Minibinder design against a Rhizobiaceae AAA family ATPase

An arginine on a β-strand is the most distinctive residue of this site, because every other target residue in the contact region lies on a helix. The helical part is crowded with charge, acids and arginines both, and only a few small or greasy side chains break it up. The target is an AAA family ATPase from Rhizobiaceae, possibly one domain of a longer protein; such proteins use ATP hydrolysis to drive work on other molecules. Structures and effects alike were computed, the effects from scoring of the modelled interface, and no experiment was run.

Target sequence: MIFVAGLSKSGKTHTLKAAIDGDVDVQHVIASDLLKSSGMSLHPKGIAQIEENQKVLLDRLLCIQVRPNIRLVIDGHFIIENGSNVVDVPEWFFDRLRPSSIIVVDDPSDAFTLRRRDTRFISSSDALVELRLRELDRGSHIARRLGVPLARVNSGDTAAMRSAIASAH

Starting minibinder, 64 residues: SAAEDRRRTIIEIIRTLVRLARRLARIARRARRNGPTAAARRRIRSIRRQIRFLRRYLRRLLRQ

The strand arginine is target Arg152. The helical residues at the site are Asp126, Ala127, Val129, Glu130, Arg132, Leu133, Arg134, Leu136, Asp137 and Arg144. In the starting model the binder met them with two helices. On helix 1, Asp5 and Thr9 lay at Arg152, Glu12 paired with Arg132 and touched Val129, and Arg19, Leu20 and Arg23 gathered around Asp126. On helix 2, Arg49 and Gln50 met Glu130, Phe53 and Tyr57 covered Leu133 and Asp137, and Arg60 paired with Asp137. Each design below changed the template, meaning the best design so far, and replaced it only if it was predicted to be better.

The first design carried Glu12Lys, in the middle of helix 1. Its predicted affinity fell far below that of the template, which was kept. Glu12 had formed a salt bridge with target Arg132 while resting against Val129. With lysine, the modelling gave no trustworthy placement of the binder, so no new contacts can be read. The likely reason is charge: lysine would bring a positive group towards an arginine that had been paired with an acid.

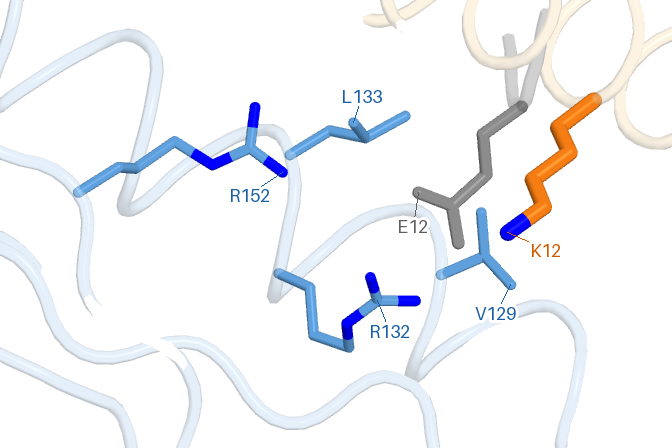
Close-up of Glu12Lys, with the old side chain gray, the new one orange and target residues Val129, Arg132, Leu133 and Arg152 blue. In every panel, a dashed line is a polar contact in that particular model; a bond that most other predictions lack is treated as absent in the text.

Phe53Trp, on the target-facing side of helix 2, came next. It outperformed the template in silico by a plain margin and became the new template. Phe53 had been lying against target Glu130, Leu133, Arg134 and Asp137, and Trp53 touched the same four residues. The gain therefore did not come from reaching a new neighbor. Tryptophan is larger and still aromatic, so it probably covered Leu133 and the carbon-rich parts of the charged side chains more fully.

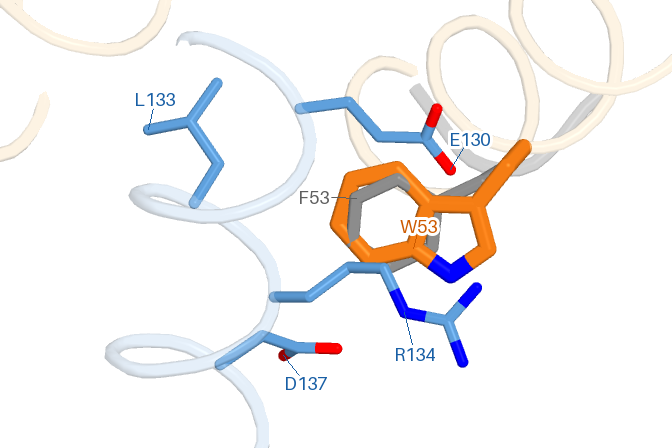
Close-up of Phe53Trp, with target residues Glu130, Leu133, Arg134 and Asp137 drawn.

Arg49Gln changed a residue one turn earlier on helix 2. Predicted affinity was about the same, and the template stayed. Arg49 had a salt bridge with target Glu130 but also sat close to Arg134, a like charge. Gln49 made no steady contact with the target, and Trp53 lost its touch on Asp137. One plausible reading is that giving up the attraction to Glu130 was offset by relief from the repulsion at Arg134.

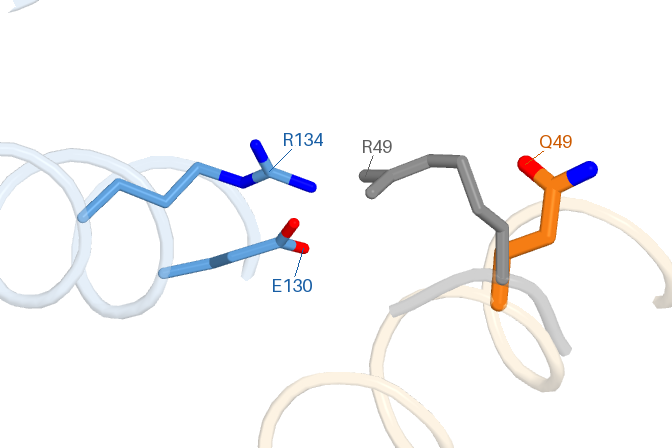
Close-up of Arg49Gln, with target residues Glu130 and Arg134 drawn.

Thr9Glu put an acid near the start of helix 1. This design underperformed the template in silico by a large margin and was dropped. Thr9 had hydrogen-bonded to target Arg152; for Glu9 the modelling offered no reliable pose. Charge alone would have suggested a good match between glutamate and arginine, so the contacts do not explain this result.

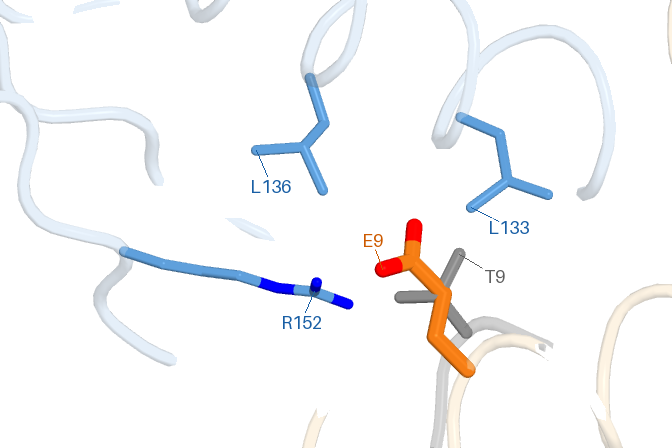
Close-up of Thr9Glu, laid onto the earlier design's pose, with target residues Leu133, Leu136 and Arg152 drawn.

Arg23Glu reversed a charge further along helix 1. Predicted affinity was essentially unchanged, and the template was retained. Arg23 had formed a salt bridge with target Asp126, whereas Glu23 sat near that same aspartate as a like charge. Elsewhere, Thr9 gained a contact with Leu133. The loss at Asp126 was perhaps softened because binder Arg19 also pairs with that residue.

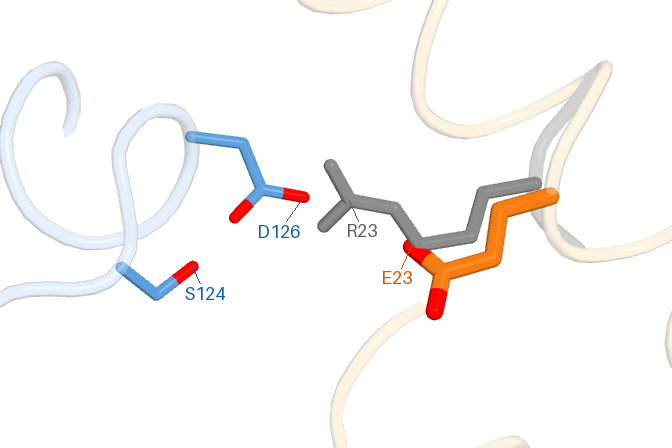
Close-up of Arg23Glu, with target residues Ser124 and Asp126 drawn.

The next design combined Glu12Asn/Leu20Glu/Arg49Glu/Leu54Glu, two substitutions on each helix. Its predicted affinity dropped steeply, and the template was unchanged. In the template, Glu12 held Arg132 and Val129, Leu20 rested on Asp126, Arg49 paired with Glu130, and Leu54 only grazed Leu133. No dependable pose came out for the combination. Two of the new glutamates would face target acids, at Asp126 and Glu130, which may have contributed, but the four effects cannot be separated.

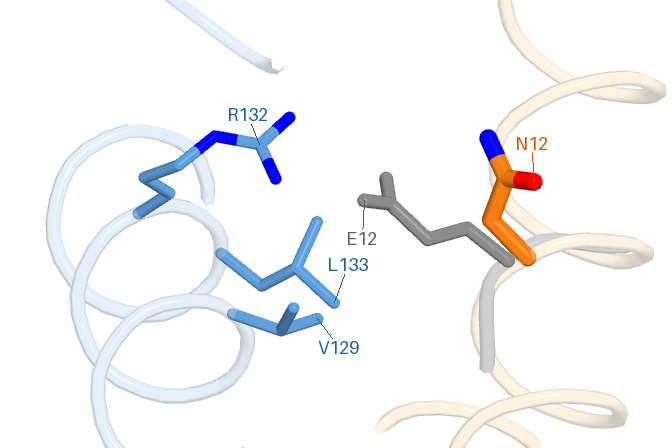
Close-up of Glu12Asn, laid onto the earlier design's pose, with target residues Val129, Arg132 and Leu133 drawn.

Asp5Gln/Thr16Lys/Arg23Lys/Trp53Asn was another four-part design. It fell far short of the template in silico, and nothing was kept from it. Asp5 had made only slight contact with target Arg152, Thr16 had touched Asp126 and Val129, Arg23 had paired with Asp126, and Trp53 had covered Glu130, Leu133, Arg134 and Asp137. The binder could not be placed with confidence. Swapping a broad aromatic ring for small, polar asparagine is a likely contributor, though no single substitution can be blamed.

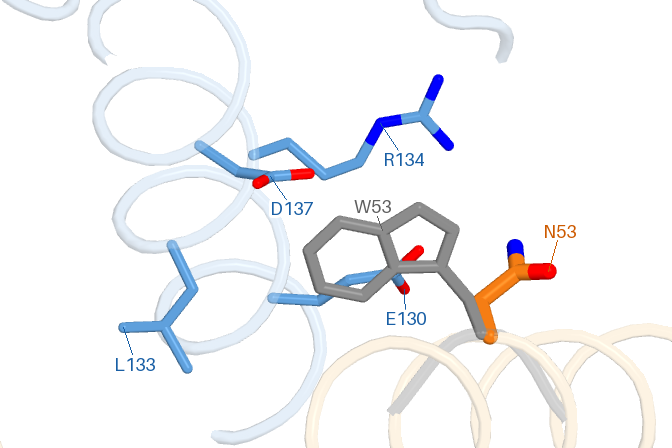
Close-up of Trp53Asn, laid onto the earlier design's pose, with target residues Glu130, Leu133, Arg134 and Asp137 drawn.

Leu20His, on helix 1, was tried alone. Predicted affinity fell, by a plain rather than a large margin, and the template remained in place. Both Leu20 and His20 lay against target Asp126, and Arg23 picked up an added packing contact there. At the same time, Ile13 lost its contact with Leu133. That lost greasy contact may account for the decline, since the contact at position 20 itself survived.

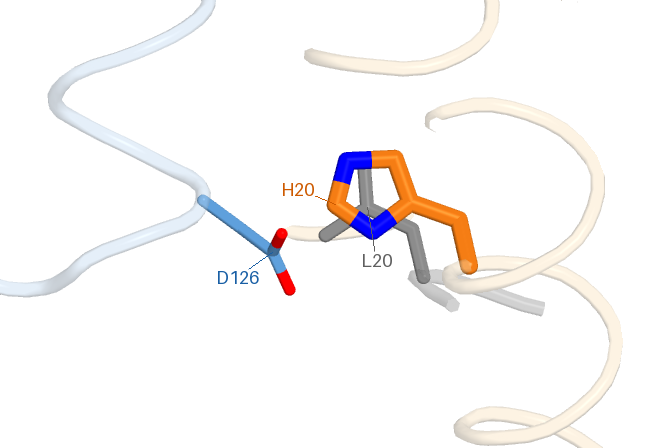
Close-up of Leu20His, with target residue Asp126 drawn.

Glu12Ser returned to the middle of helix 1. Predicted affinity fell sharply, and the template was not replaced. Glu12 had its salt bridge with target Arg132 and its contact with Val129, but the serine version had no credible pose. Serine is short and uncharged, so it could not replace the pairing with Arg132, which is probably why the design suffered.

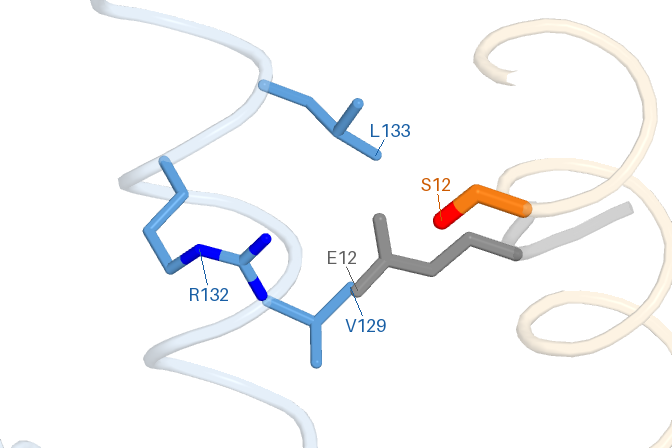
Close-up of Glu12Ser, with target residues Val129, Arg132 and Leu133 drawn.

Asp5Arg reversed the charge near the beginning of helix 1. This design did far worse than the template in silico and was set aside. Asp5 had been only lightly in touch with target Arg152, and with Arg5 the predicted placement could no longer be trusted. Repulsion between two arginines is the simplest inference, although the size of the drop is surprising for so slight a contact.

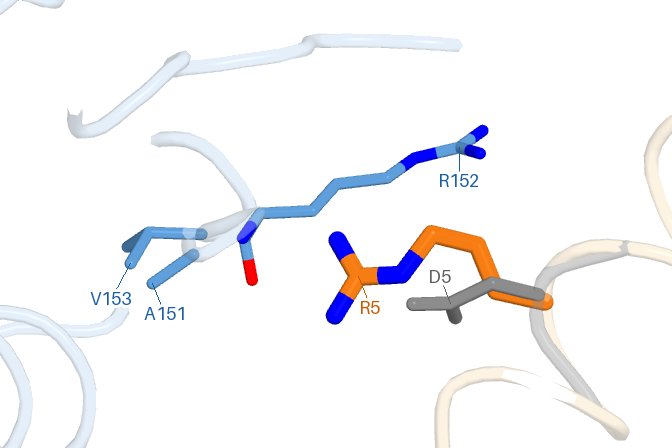
Close-up of Asp5Arg, laid onto the earlier design's pose, with target residues Ala151, Arg152 and Val153 drawn.

Leu54Phe sat next to Trp53 on helix 2. Predicted affinity rose plainly, and this design became the template. Leu54 had barely reached target Leu133, while Phe54 rested on Val129 and Glu130. Thr9 also gained contact with Leu133 and Gln50 a hydrogen bond to Glu130, while Trp53 let go of Asp137. The larger aromatic side chain probably helped by covering Val129, which a leucine there had not touched.

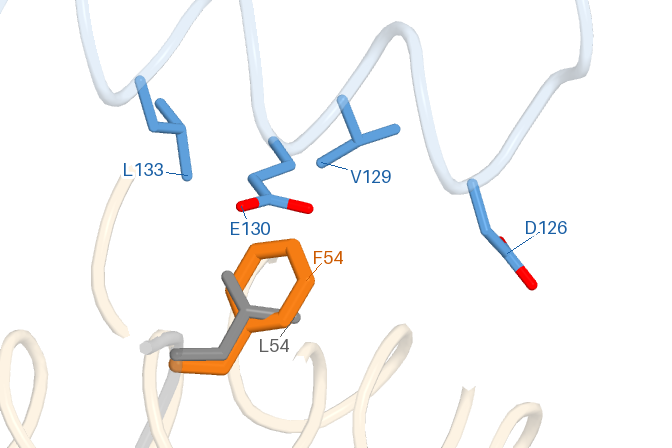
Close-up of Leu54Phe, with target residues Asp126, Val129, Glu130 and Leu133 drawn.

Asp5Gln/Arg19His/Trp53Lys/Phe54His altered both helices. Predicted affinity fell by a wide margin, and the template held. Asp5 had rested on target Arg152, Arg19 had paired with Asp126, Trp53 had covered Glu130, Leu133 and Arg134, and Phe54 had lain on Val129 and Glu130. The variant gave no confident arrangement. Losing two hydrophobic aromatic side chains together may well have hurt, and Lys53 would also lie near Arg134, but the shares are unknown.

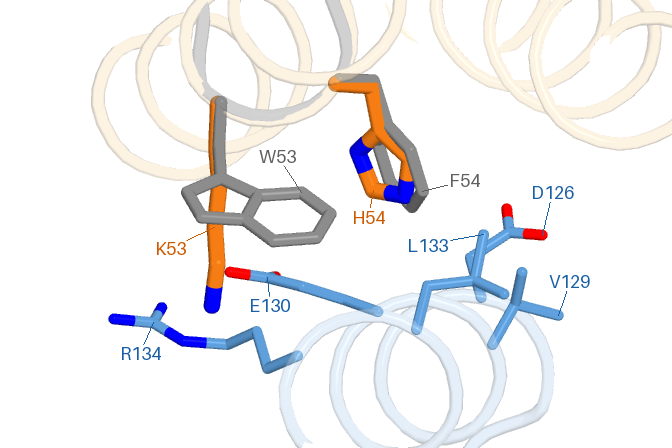
Close-up of Trp53Lys and Phe54His, laid onto the earlier design's pose, with target residues Asp126, Val129, Glu130, Leu133 and Arg134 drawn.

Asp5Trp/Ile13Leu/Arg19Tyr/Arg23Asn changed helix 1 only. The design greatly underperformed the template in silico and was discarded. Asp5 had contacted target Arg152, Ile13 had contacted Leu133, and Arg19 and Arg23 had both formed salt bridges with Asp126. No firm pose was found. Here both positive partners of Asp126 were removed at once, a plausible cause, but the substitutions at 5 and 13 could also have mattered.

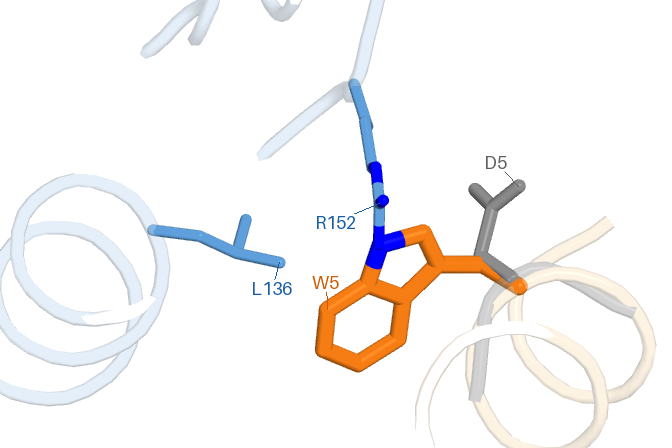
Close-up of Asp5Trp, laid onto the earlier design's pose, with target residues Leu136 and Arg152 drawn.

Arg49Lys kept a positive charge on helix 2. Even so, predicted affinity fell heavily, and the template stood. Arg49 had paired with target Glu130 close to Arg134, while Lys49 came without a reliable pose. Lysine keeps the charge, and the uncharged glutamine tried earlier in a different template had been tolerated, so neither charge nor the known contacts explain this loss.

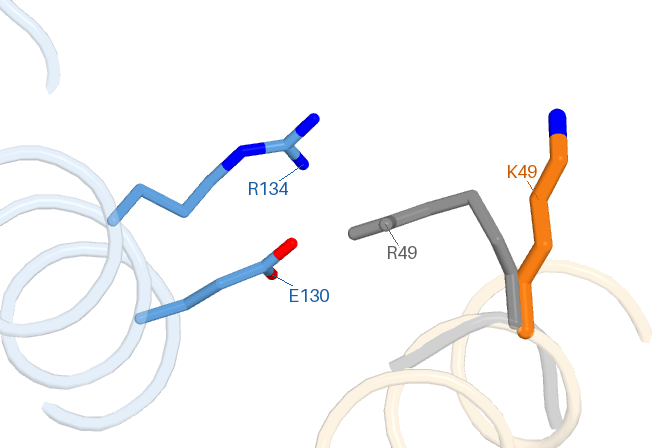
Close-up of Arg49Lys, laid onto the earlier design's pose, with target residues Glu130 and Arg134 drawn.

Asp5Ala/Thr9Val/Glu12Lys/Phe54His joined three substitutions on helix 1 to one on helix 2. Predicted affinity was far lower, leaving the template as it was. Asp5 and Thr9 had met target Arg152, Thr9 had also touched Leu133, Glu12 had held Arg132 and Val129, and Phe54 had covered Val129 and Glu130. The model could not settle on a pose. Glu12Lys had already failed alone, so it probably contributed; the other three remain unresolved.

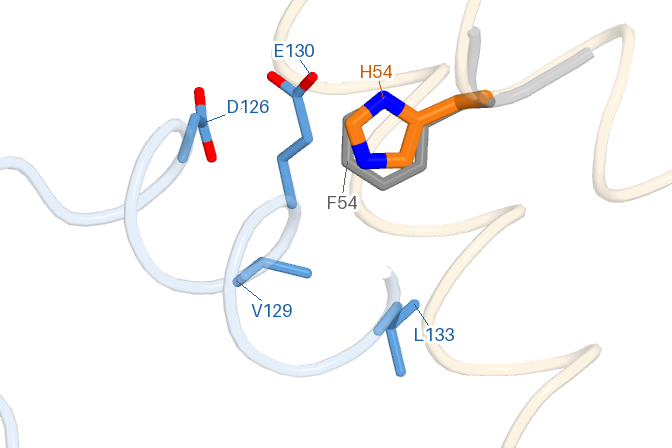
Close-up of Phe54His, laid onto the earlier design's pose, with target residues Asp126, Val129, Glu130 and Leu133 drawn.

Arg7Gln/Val18Gly/Arg43Asn/Gln50Met spread four substitutions over the two helices. The design outperformed the template in silico by a plain margin and took its place. Positions 7, 18 and 43 had no steady target contact before or after. Gln50 had hydrogen-bonded to target Glu130, whereas Met50 rested on Ala127. A greasy side chain suits an alanine, so Met50 may have helped, but the gain belongs to the group, and the contacts cannot show what the other three did.

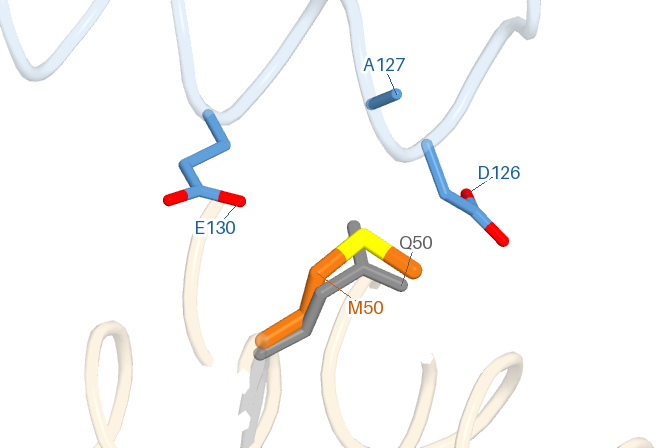
Close-up of Gln50Met, with target residues Asp126, Ala127 and Glu130 drawn.

That design was the overall best, with a predicted affinity far above the starting design's and a confidently modelled interface.

Best design: SAAEDRQRTIIEIIRTLGRLARRLARIARRARRNGPTAAARRNIRSIRRMIRWFRRYLRRLLRQ

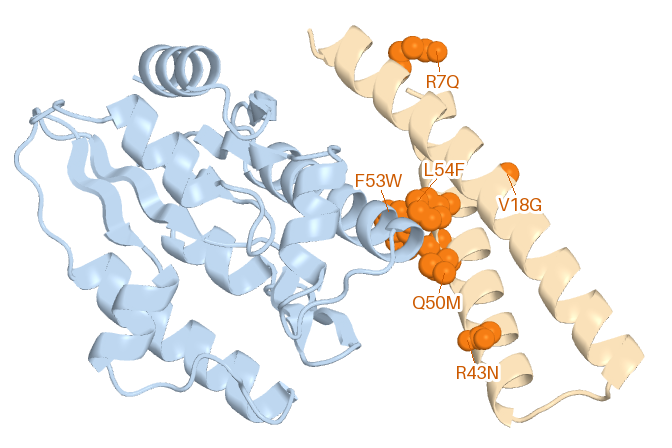
The whole complex, with the target pale blue, the binder pale orange and the side chains that differ from the start shown as orange spheres.

Taken together, the predictions favored a binder that matched the target's charges along helix 1 and covered its few greasy patches from helix 2. Position 12 gave the clearest lesson: it wanted an acid for Arg132, and both lysine and serine failed there alone. Position 5 also favored an acid, near Arg152, and arginine was to be avoided. Thr9 was best left alone, since glutamate failed there for reasons the contacts do not reveal. Around Asp126, Leu20 was preferred to histidine. Arg19 and Arg23 supplied positive charge, yet Arg23 tolerated a switch to glutamate, and Arg19 was changed only in combinations.

On helix 2, positions 53 and 54 favored large aromatic side chains, tryptophan and phenylalanine, over Glu130, Leu133 and Val129. Polar replacements there appeared only in failed combinations, so avoiding them is sensible but not proven by the predictions. Position 49 was best kept as arginine: glutamine was neutral in an earlier template, and lysine was poor. Methionine at 50, facing Ala127, is promising but was never tested apart from its companions. Tyr57, on Leu133 and Asp137, and Arg60, paired with Asp137, were never varied, so their contacts suggest a role that remains untested.